# Minibinder variants against an RNA polymerase sigma-70 region 2 domain

The starting design was a 93-residue helical minibinder that lay against its target, an RNA polymerase sigma-70 region 2 domain-containing protein, mainly through its second and third helices.

Target sequence: MPDPALTQRFETLWRMESPVLIARLARLLGGDVGRAEELAQDTWLAALERWPEQGIPDNPGAWLMTTARNRAIDVLRQHQRVAQQHAQRWKMTWVTICCG

Starting design: MLDFDDLFKKVSSYHDPEDAVRLVRFILRLIDSFIRLVSRNGASSSDERESLYDLATVLAKIVIDDFFGDDDPELAEEFFSRIRSFLRSIANS

Structure prediction before any mutation:
């Protein structure tokens, strides 16, 4: 049976937590709100990958912020080296989905 | 049928091209994550697949609605409907 309580809580947490998360990420990223929004979305993808199996953490806001900070640091480290690599992976993923 | 070039052209005509790229990138990453989760849970119950489908569609709808706002609700719903259908086909596979 699907768990509608999980989906409803996930949506509620997204709406409540995302503005604070984005603001803190933008500050970490030197004011780049667009990248902060992208990283916040990426953090919610990590929650999609972990929370259905492991359950929602006791402190979801802390989990989200820790995960987001770690991904933000990785983006800053990868900025110079991976722009071309990200584009190639994006296109390969699209082809797989459209043709699969 | 999801058409990447058509989607990119439509969203680029309404918004900054970098914002359109971010939307499409997120959608593709969401789909990729969903495929991996369904594949790893391939022996899992249909309840787990349905829960993942519900979560993925909620994420897609929030991001699409945030991108379009109130500007073009028919286009927003068309994009969401195409993505929802694709996710459903994966969940049922």
């Amino acid at each position: 049976m699907p768990d509608p309580a999980l989906t409803q809580r996930f949506e509620t947490l997204w709406r409540m937590e995302s503005p604070v998360l984005i603001a803190r990420l933008a500050r970490l990223l030197g004011g780049d709100v667009g990248r902060a929004e992208e990283l916040a979305q990426d953090t919610w993808l990590a929650a999609l990958e972990r929370w259905p199996e492991q359950g929602i953490p006791d402190n979801p806001g802390a989990w989200l912020m820790t995960t987001a900070r770690n991904r933000a640091i990785d983006v800053l480290r990868q900025h110079q080296r991976v722009a071309q690599q990200h584009a190639q992976r994006w296109k390969m993923t699209w082809v797989t989905i459209c043709c699969g | 049928m999801l058409d990447f070039d058509d989607l990119f052209k439509k969203v680029s005509s309404y918004h900054d091209p970098e914002d359109a790229v971010r939307l499409v990138r997120f959608i593709l990453r969401l789909i990729d994550s969903f495929i991996r989760l369904v594949s790893r849970n391939g022996a899992s119950s249909s309840d787990e697949r349905e829960s993942l489908y519900d979560l993925a569609t909620v994420l897609a709808k929030i991001v699409i609605d945030d991108f379009f706002g109130d500007d073009d609700p028919e286009l927003a719903e068309e994009f969401f409907s195409r993505i929802r259908s694709f996710l459903r086909s994966i969940a049922n596979s």

Binder helix 2 ran along the target's Gln41 and Leu45, pairing arginines with target Glu38, Asp42 and Glu49. Helix 3 covered the target's Phe10, Trp14, Leu48 and Pro52. All structures and outcomes here were computed by modelling, and none was measured in an experiment. Each variant was made from the baseline, the best design up to that point, and all mutations were in the binder.

## Phenylalanine 4 to leucine, aspartate 47 to threonine, phenylalanine 86 to valine

Phe4 had rested on target Trp90 and Trp94, Asp47 had hydrogen-bonded to the backbone of target Met1, and Phe86 had touched target Ile97. Judged against the baseline, the variant's predicted hold was neither firmer nor looser, and it was set aside. Leu4 and Val86 made no lasting contact and Thr47 only grazed target Met1, suggesting that these outlying contacts mattered little.

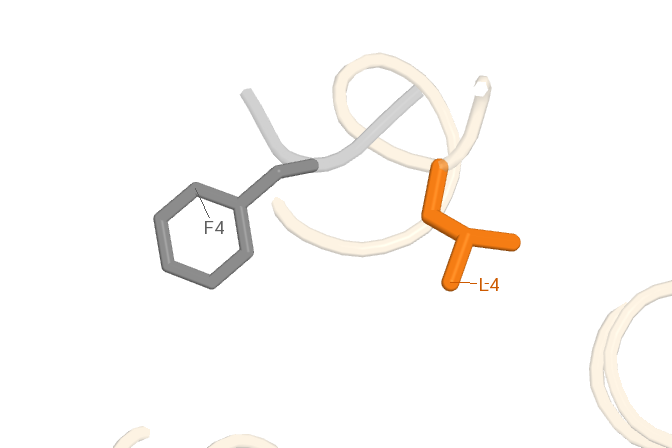
Phenylalanine 4 to leucine, with the old side chain gray and the new orange; target residues, blue in other close-ups, are too distant to appear. In every panel, a dashed line is a polar contact in that particular model; the discussion ignores those that don't recur across predictions.

## Aspartate 19 to arginine

Asp19, in helix 2, had no stable target contact. The mutation was predicted to enhance affinity, and it entered the baseline. Arg19 only brushed target Glu37, so the likely benefit was replacing a negative charge with a positive one near an acidic patch.

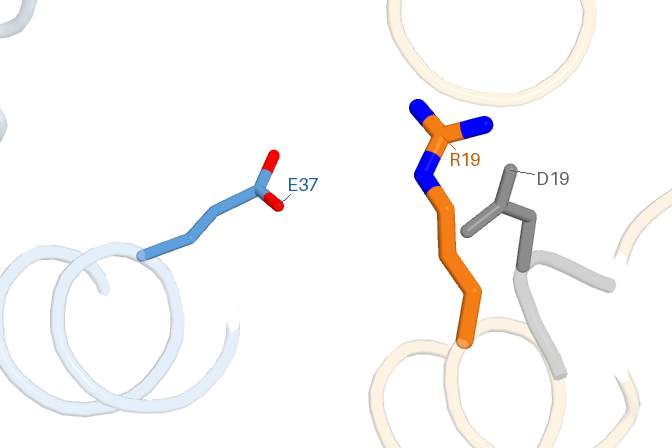
Aspartate 19 to arginine, with target Glu37.

## Aspartate 5 to serine, arginine 25 to alanine, arginine 40 to isoleucine, isoleucine 83 to valine

Arg25 had formed a salt bridge with target Glu38, Arg40 had skimmed target Glu49 and Glu53, and the other two had no regular partners. Applied to the baseline, the set disfavored predicted binding and was dropped. Ala25 and Ile40 lost those contacts, while Ser5 just reached target Cys98. Removing two positive charges from an acidic surface probably contributed.

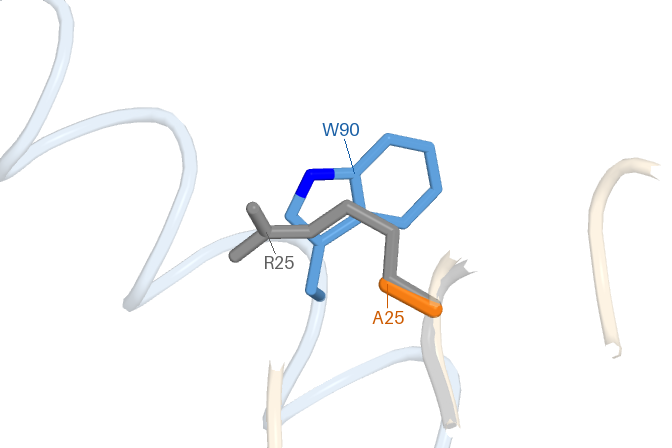
Arginine 25 to alanine, with target Trp90.

## Phenylalanine 26 to aspartate

Phe26, in helix 2, had lain against target Gln41 and Leu45. This variant's predicted hold was far looser than the baseline's, and it was discarded. The complex could not be modelled reliably. Aspartate probably both removed nonpolar cover and placed a negative charge near target Glu38 and Asp42.

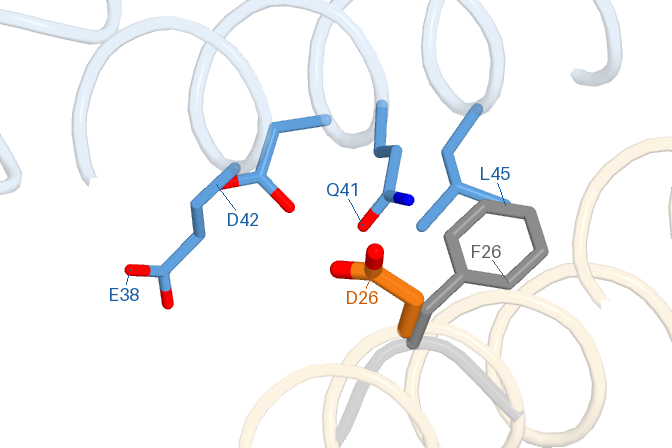
Phenylalanine 26 to aspartate, overlaid on the earlier pose, with target Glu38, Gln41, Asp42 and Leu45.

## Phenylalanine 34 to tyrosine, serine 51 to methionine, leucine 52 to alanine, leucine 59 to isoleucine

Phe34 had no consistent partner. In helix 3, Ser51 had touched target Pro2, Leu52 target Pro52, and Leu59 target Phe10, Trp14 and Leu48. The combination was computed to enhance affinity, and all four were carried forward.

The binder shifted. Met51 reached target Leu6 and Pro52, Ala52 stayed on that proline, Ile59 kept target Phe10 and Trp14, and Tyr34 grazed target Leu48. A longer nonpolar side chain at 51 beside a smaller one at 52 may have seated the helix better, though no mutation was tested alone.

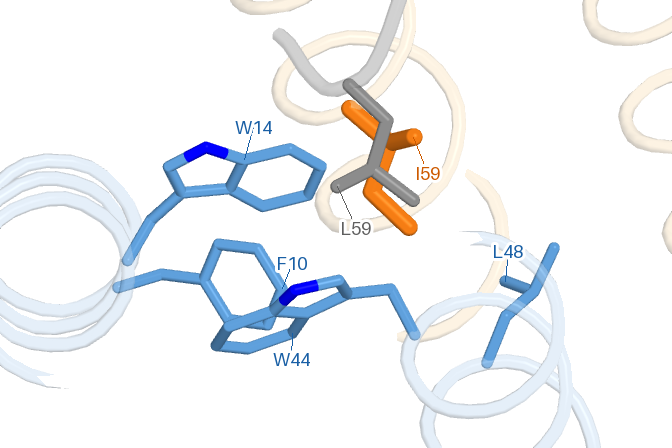
Leucine 59 to isoleucine, with target Phe10, Trp14, Trp44 and Leu48.

## Phenylalanine 26 to glutamine

Phe26 still covered target Gln41 and Leu45. On this baseline, glutamine disfavored predicted binding and was not kept. Gln26 touched target Gln41, with a backbone hydrogen bond, but left target Leu45. In this pose, the polar contact apparently did not repay the lost packing.

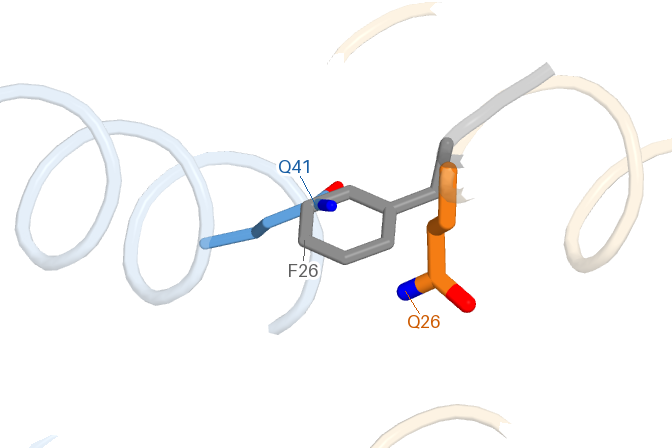
Phenylalanine 26 to glutamine, with target Gln41.

## Phenylalanine 26 to leucine, methionine 51 to tryptophan, isoleucine 62 to phenylalanine, valine 63 to methionine

Besides Phe26's contacts, Met51 had met target Leu6 and Pro52, Ile62 target Glu11 and Trp14, and Val63 target Trp14. Against the baseline, the modelled hold was much looser, and the variant was dropped.

Trp51 spread across target Leu6, Phe10, Trp51, Pro52 and Ile56, Phe62 kept its predecessor's partners, and Met63 moved to target Leu45. Leu26 lost that leucine, and binder Arg36 lost its salt bridge to target Glu49. Three larger side chains on helix 3 may have disturbed the fit despite their contacts.

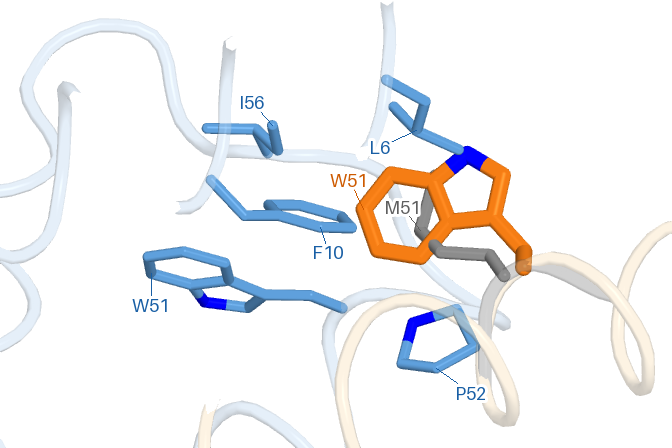
Methionine 51 to tryptophan, with target Leu6, Phe10, Trp51, Pro52 and Ile56.

## Arginine 22 to lysine, phenylalanine 26 to tyrosine, arginine 40 to glutamine, glutamate 50 to alanine

Arg22 had brushed target Glu38, Phe26 had covered target Gln41 and Leu45, Arg40 had paired with target Glu53, and Glu50 had grazed target Met1. The set was affinity-neutral in the prediction, so the baseline stood. Tyr26 preserved the ring's packing and hydrogen-bonded to the backbone of target Gln41. Lys22 bridged to target Glu38, perhaps offsetting the loss of contacts at Gln40 and Ala50.

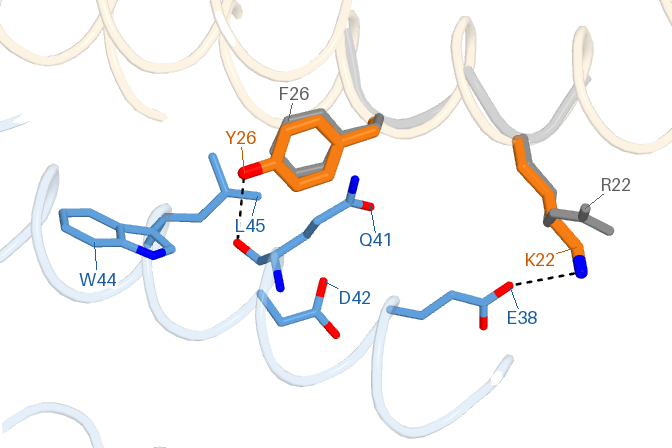
Phenylalanine 26 to tyrosine and arginine 22 to lysine, with target Glu38, Gln41, Asp42, Trp44 and Leu45.

## Arginine 29 to phenylalanine, leucine 30 to arginine, glutamate 50 to aspartate, methionine 51 to leucine

Arg29 had paired with target Asp42 and Leu30 had rested on target Leu45. Glu50 had grazed target Met1, and Met51 had touched target Leu6 and Pro52. Together the mutations strongly disfavored predicted binding and were discarded. No dependable pose emerged. A plausible cause was reversed chemistry on helix 2, with a ring facing an acid and a charge facing a leucine.

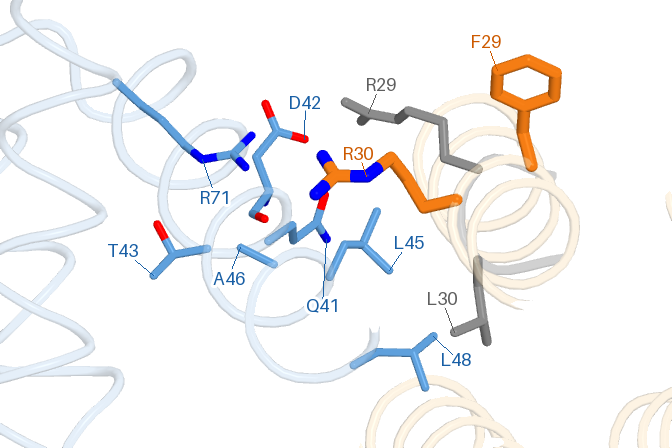
Leucine 30 to arginine and arginine 29 to phenylalanine, overlaid on the earlier pose, with target residues including Asp42, Leu45 and Leu48.

## Phenylalanine 26 to methionine, arginine 29 to lysine, tyrosine 34 to tryptophan

Phe26 had covered target Gln41 and Leu45, Arg29 had bridged to target Asp42, and Tyr34 had skimmed target Leu48. The variant's predicted hold was looser than the baseline's, and it was not retained. Met26 and Lys29 kept the old partners, while Trp34 had none. Small gains and losses elsewhere offered no clear explanation.

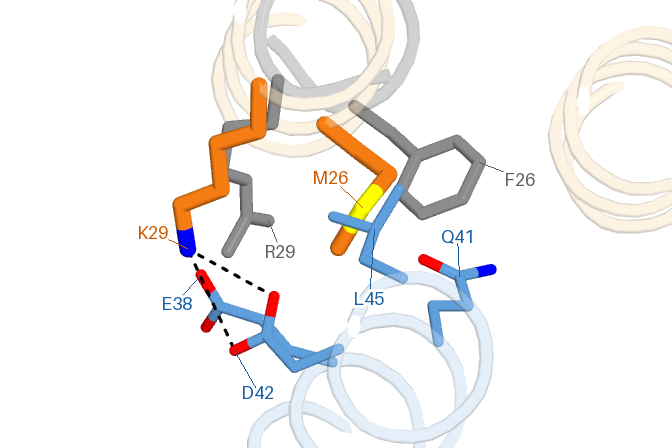
Arginine 29 to lysine and phenylalanine 26 to methionine, with target Glu38, Gln41, Asp42 and Leu45.

## Valine 63 to methionine

Val63, in helix 3, had touched only target Trp14. Alone, the mutation was predicted to enhance affinity, and it joined the baseline. Met63 spanned target Trp14 and Gln41, probably helped by its length and flexibility. Binder Arg22 gained a salt bridge to target Glu37, while Arg36 lost its own to target Glu49. The earlier loss in a set containing Met63 therefore likely depended on the accompanying mutations.

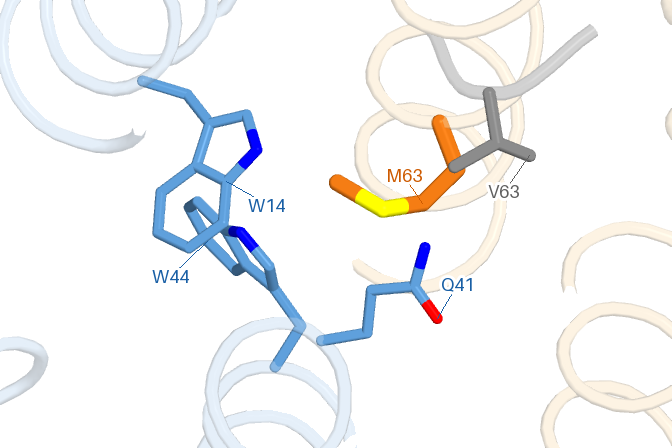
Valine 63 to methionine, with target Trp14, Gln41 and Trp44.

## Arginine 29 to lysine

Arg29 had paired with target Asp42 and leaned on target Leu45. Applied to the baseline, lysine was binding-neutral in the model, and arginine stayed. Lys29 kept both contacts and added a bridge to target Glu38. Either long, positive side chain seemed to serve.

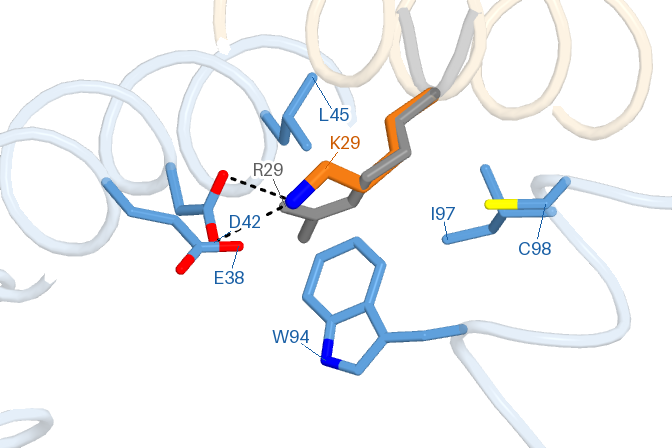
Arginine 29 to lysine, with target residues including Glu38, Asp42 and Leu45.

## Phenylalanine 26 to glutamine, serine 33 to valine, isoleucine 62 to glycine

Phe26 had covered target Gln41 and Leu45, Ser33 had lightly touched target Leu48 and Glu49, and Ile62 had sat against target Phe10, Glu11, Trp14 and Trp44. The predicted hold was firmer than the baseline's, and all three were carried forward.

The binder moved again. Gln26 touched target Gln41 and hydrogen-bonded to target Asp42 and the backbone of target Glu38. Val33 settled against target Leu48 and Glu49, while Gly62 hardly reached target Trp14. Glutamine alone had lowered predicted binding on an earlier baseline, so its effect probably depended on context. Removing bulk at 62 may have allowed a pose that suited it.

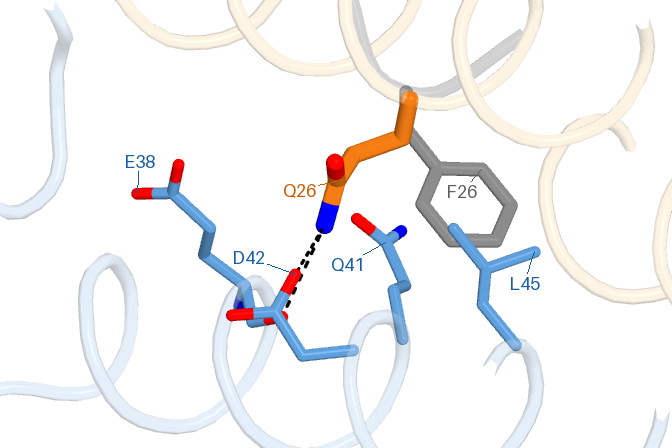
Phenylalanine 26 to glutamine, with target Glu38, Gln41, Asp42 and Leu45.

## Leucine 37 to valine

Leu37, in helix 2, had rested on target Leu48. The mutation was computed to be affinity-neutral and was not adopted. Val37 touched target Glu49 and Pro52 instead, apparently an even trade.

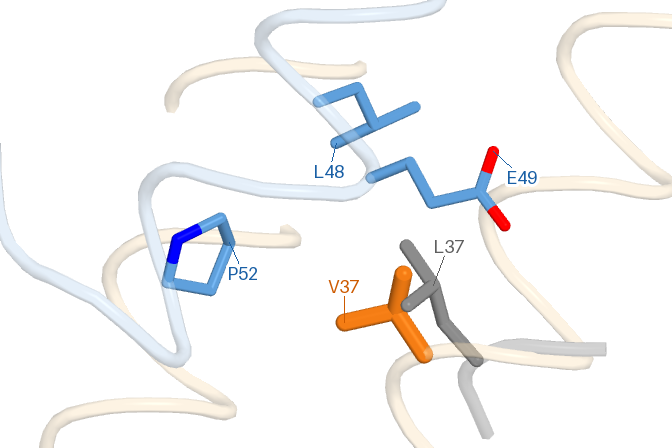
Leucine 37 to valine, with target Leu48, Glu49 and Pro52.

## Phenylalanine 4 to leucine, arginine 25 to lysine, leucine 30 to glutamine, glutamate 50 to leucine

Phe4 had touched target Trp94 and Cys98, Arg25 had paired with target Glu38, and Leu30 had covered target Leu45. Glu50 had lain on target Met1, near the like charge of target Asp3. The set heavily disfavored predicted binding and was dropped. The model found no trustworthy placement. Losing Leu30 was a likely cause, since both sets that made it polar ended this way, although neither isolated it.

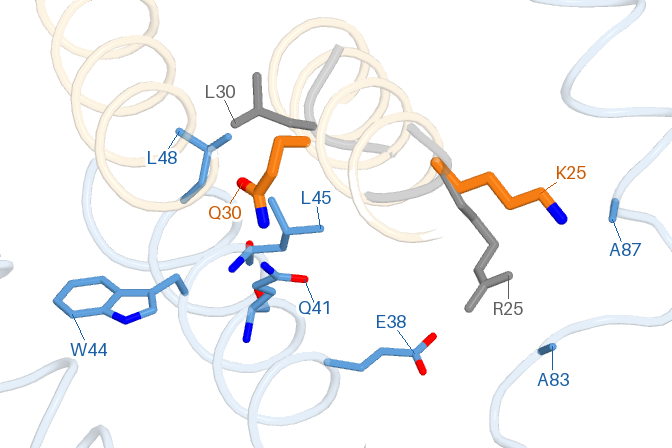
Arginine 25 to lysine and leucine 30 to glutamine, overlaid on the earlier pose, with target residues including Glu38, Leu45 and Leu48.

## Glutamate 48 to serine

Glu48, in helix 3, had lain against target Pro52 and Glu53. The modelled hold was about as firm as the baseline's, which was retained. Ser48 hydrogen-bonded to the backbone of target Pro52, perhaps balancing the lost packing.

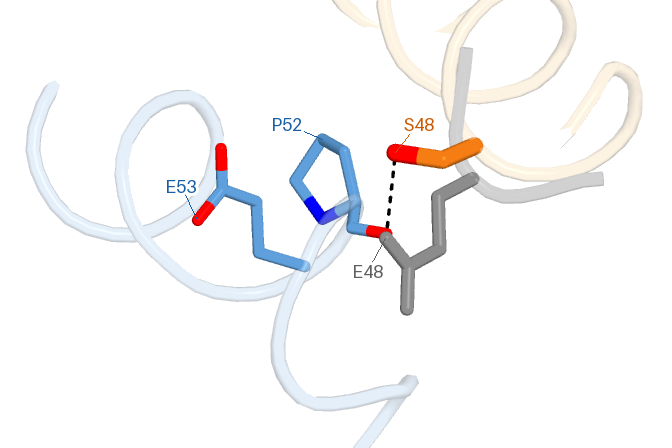
Glutamate 48 to serine, with target Pro52 and Glu53.

## Tyrosine 53 to phenylalanine

Tyr53, in helix 3, had rested on target Pro2. The mutation was predicted to leave affinity about the same, and tyrosine stayed. Phe53 made the same contact, suggesting that the hydroxyl added little.

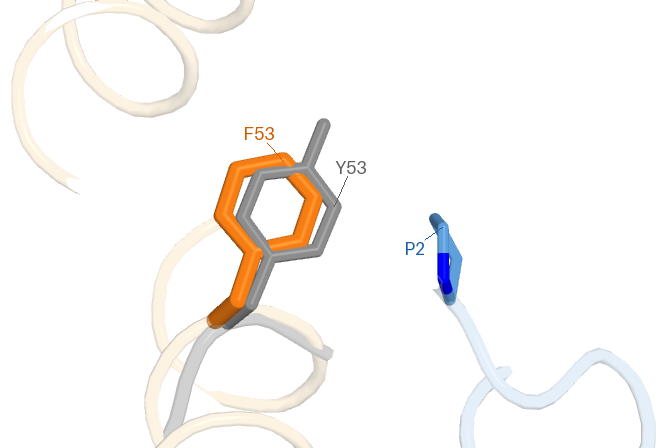
Tyrosine 53 to phenylalanine, with target Pro2.

## The resulting design

The best design carried Arg19, Gln26, Val33, Tyr34, Met51, Ala52, Ile59, Gly62 and Met63. Its interface was modelled with confidence, and its predicted binding was far better than the starting design's.

Final design: MLDFDDLFKKVSSYHDPERAVRLVRQILRLIDVYIRLVSRNGASSSDEREMAYDLATVIAKGMIDDFFGDDDPELAEEFFSRIRSFLRSIANS

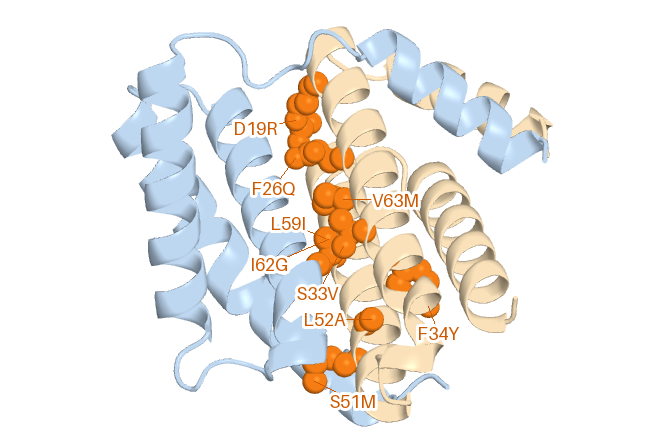
The final complex, with the target pale blue, the binder pale orange and side chains that differ from the start as orange spheres.

## What the predictions favored

On binder helix 2, the predictions favored positive side chains at 19, 25 and 29, facing target Glu37, Glu38 and Asp42, with nonpolar Leu30 and Val33 over target Leu45 and Leu48. Position 26 depended on the pose: an aromatic ring suited the earlier arrangement, and glutamine the last.

On helix 3, they favored aliphatic side chains at 51, 55, 58 and 59 against the patch formed by target Leu6, Phe10, Trp14 and Pro52, with methionine at 63 reaching target Gln41. Small residues at 52 and 62 accompanied predicted gains, while positions 37, 48 and 53 tolerated the substitutions tried.

The clearest thing to avoid was negative charge near the target's acidic patch, especially aspartate at binder position 26. Evidence from combined mutations also argued against removing Arg25's charge, making position 30 polar, or placing large rings at both 51 and 62.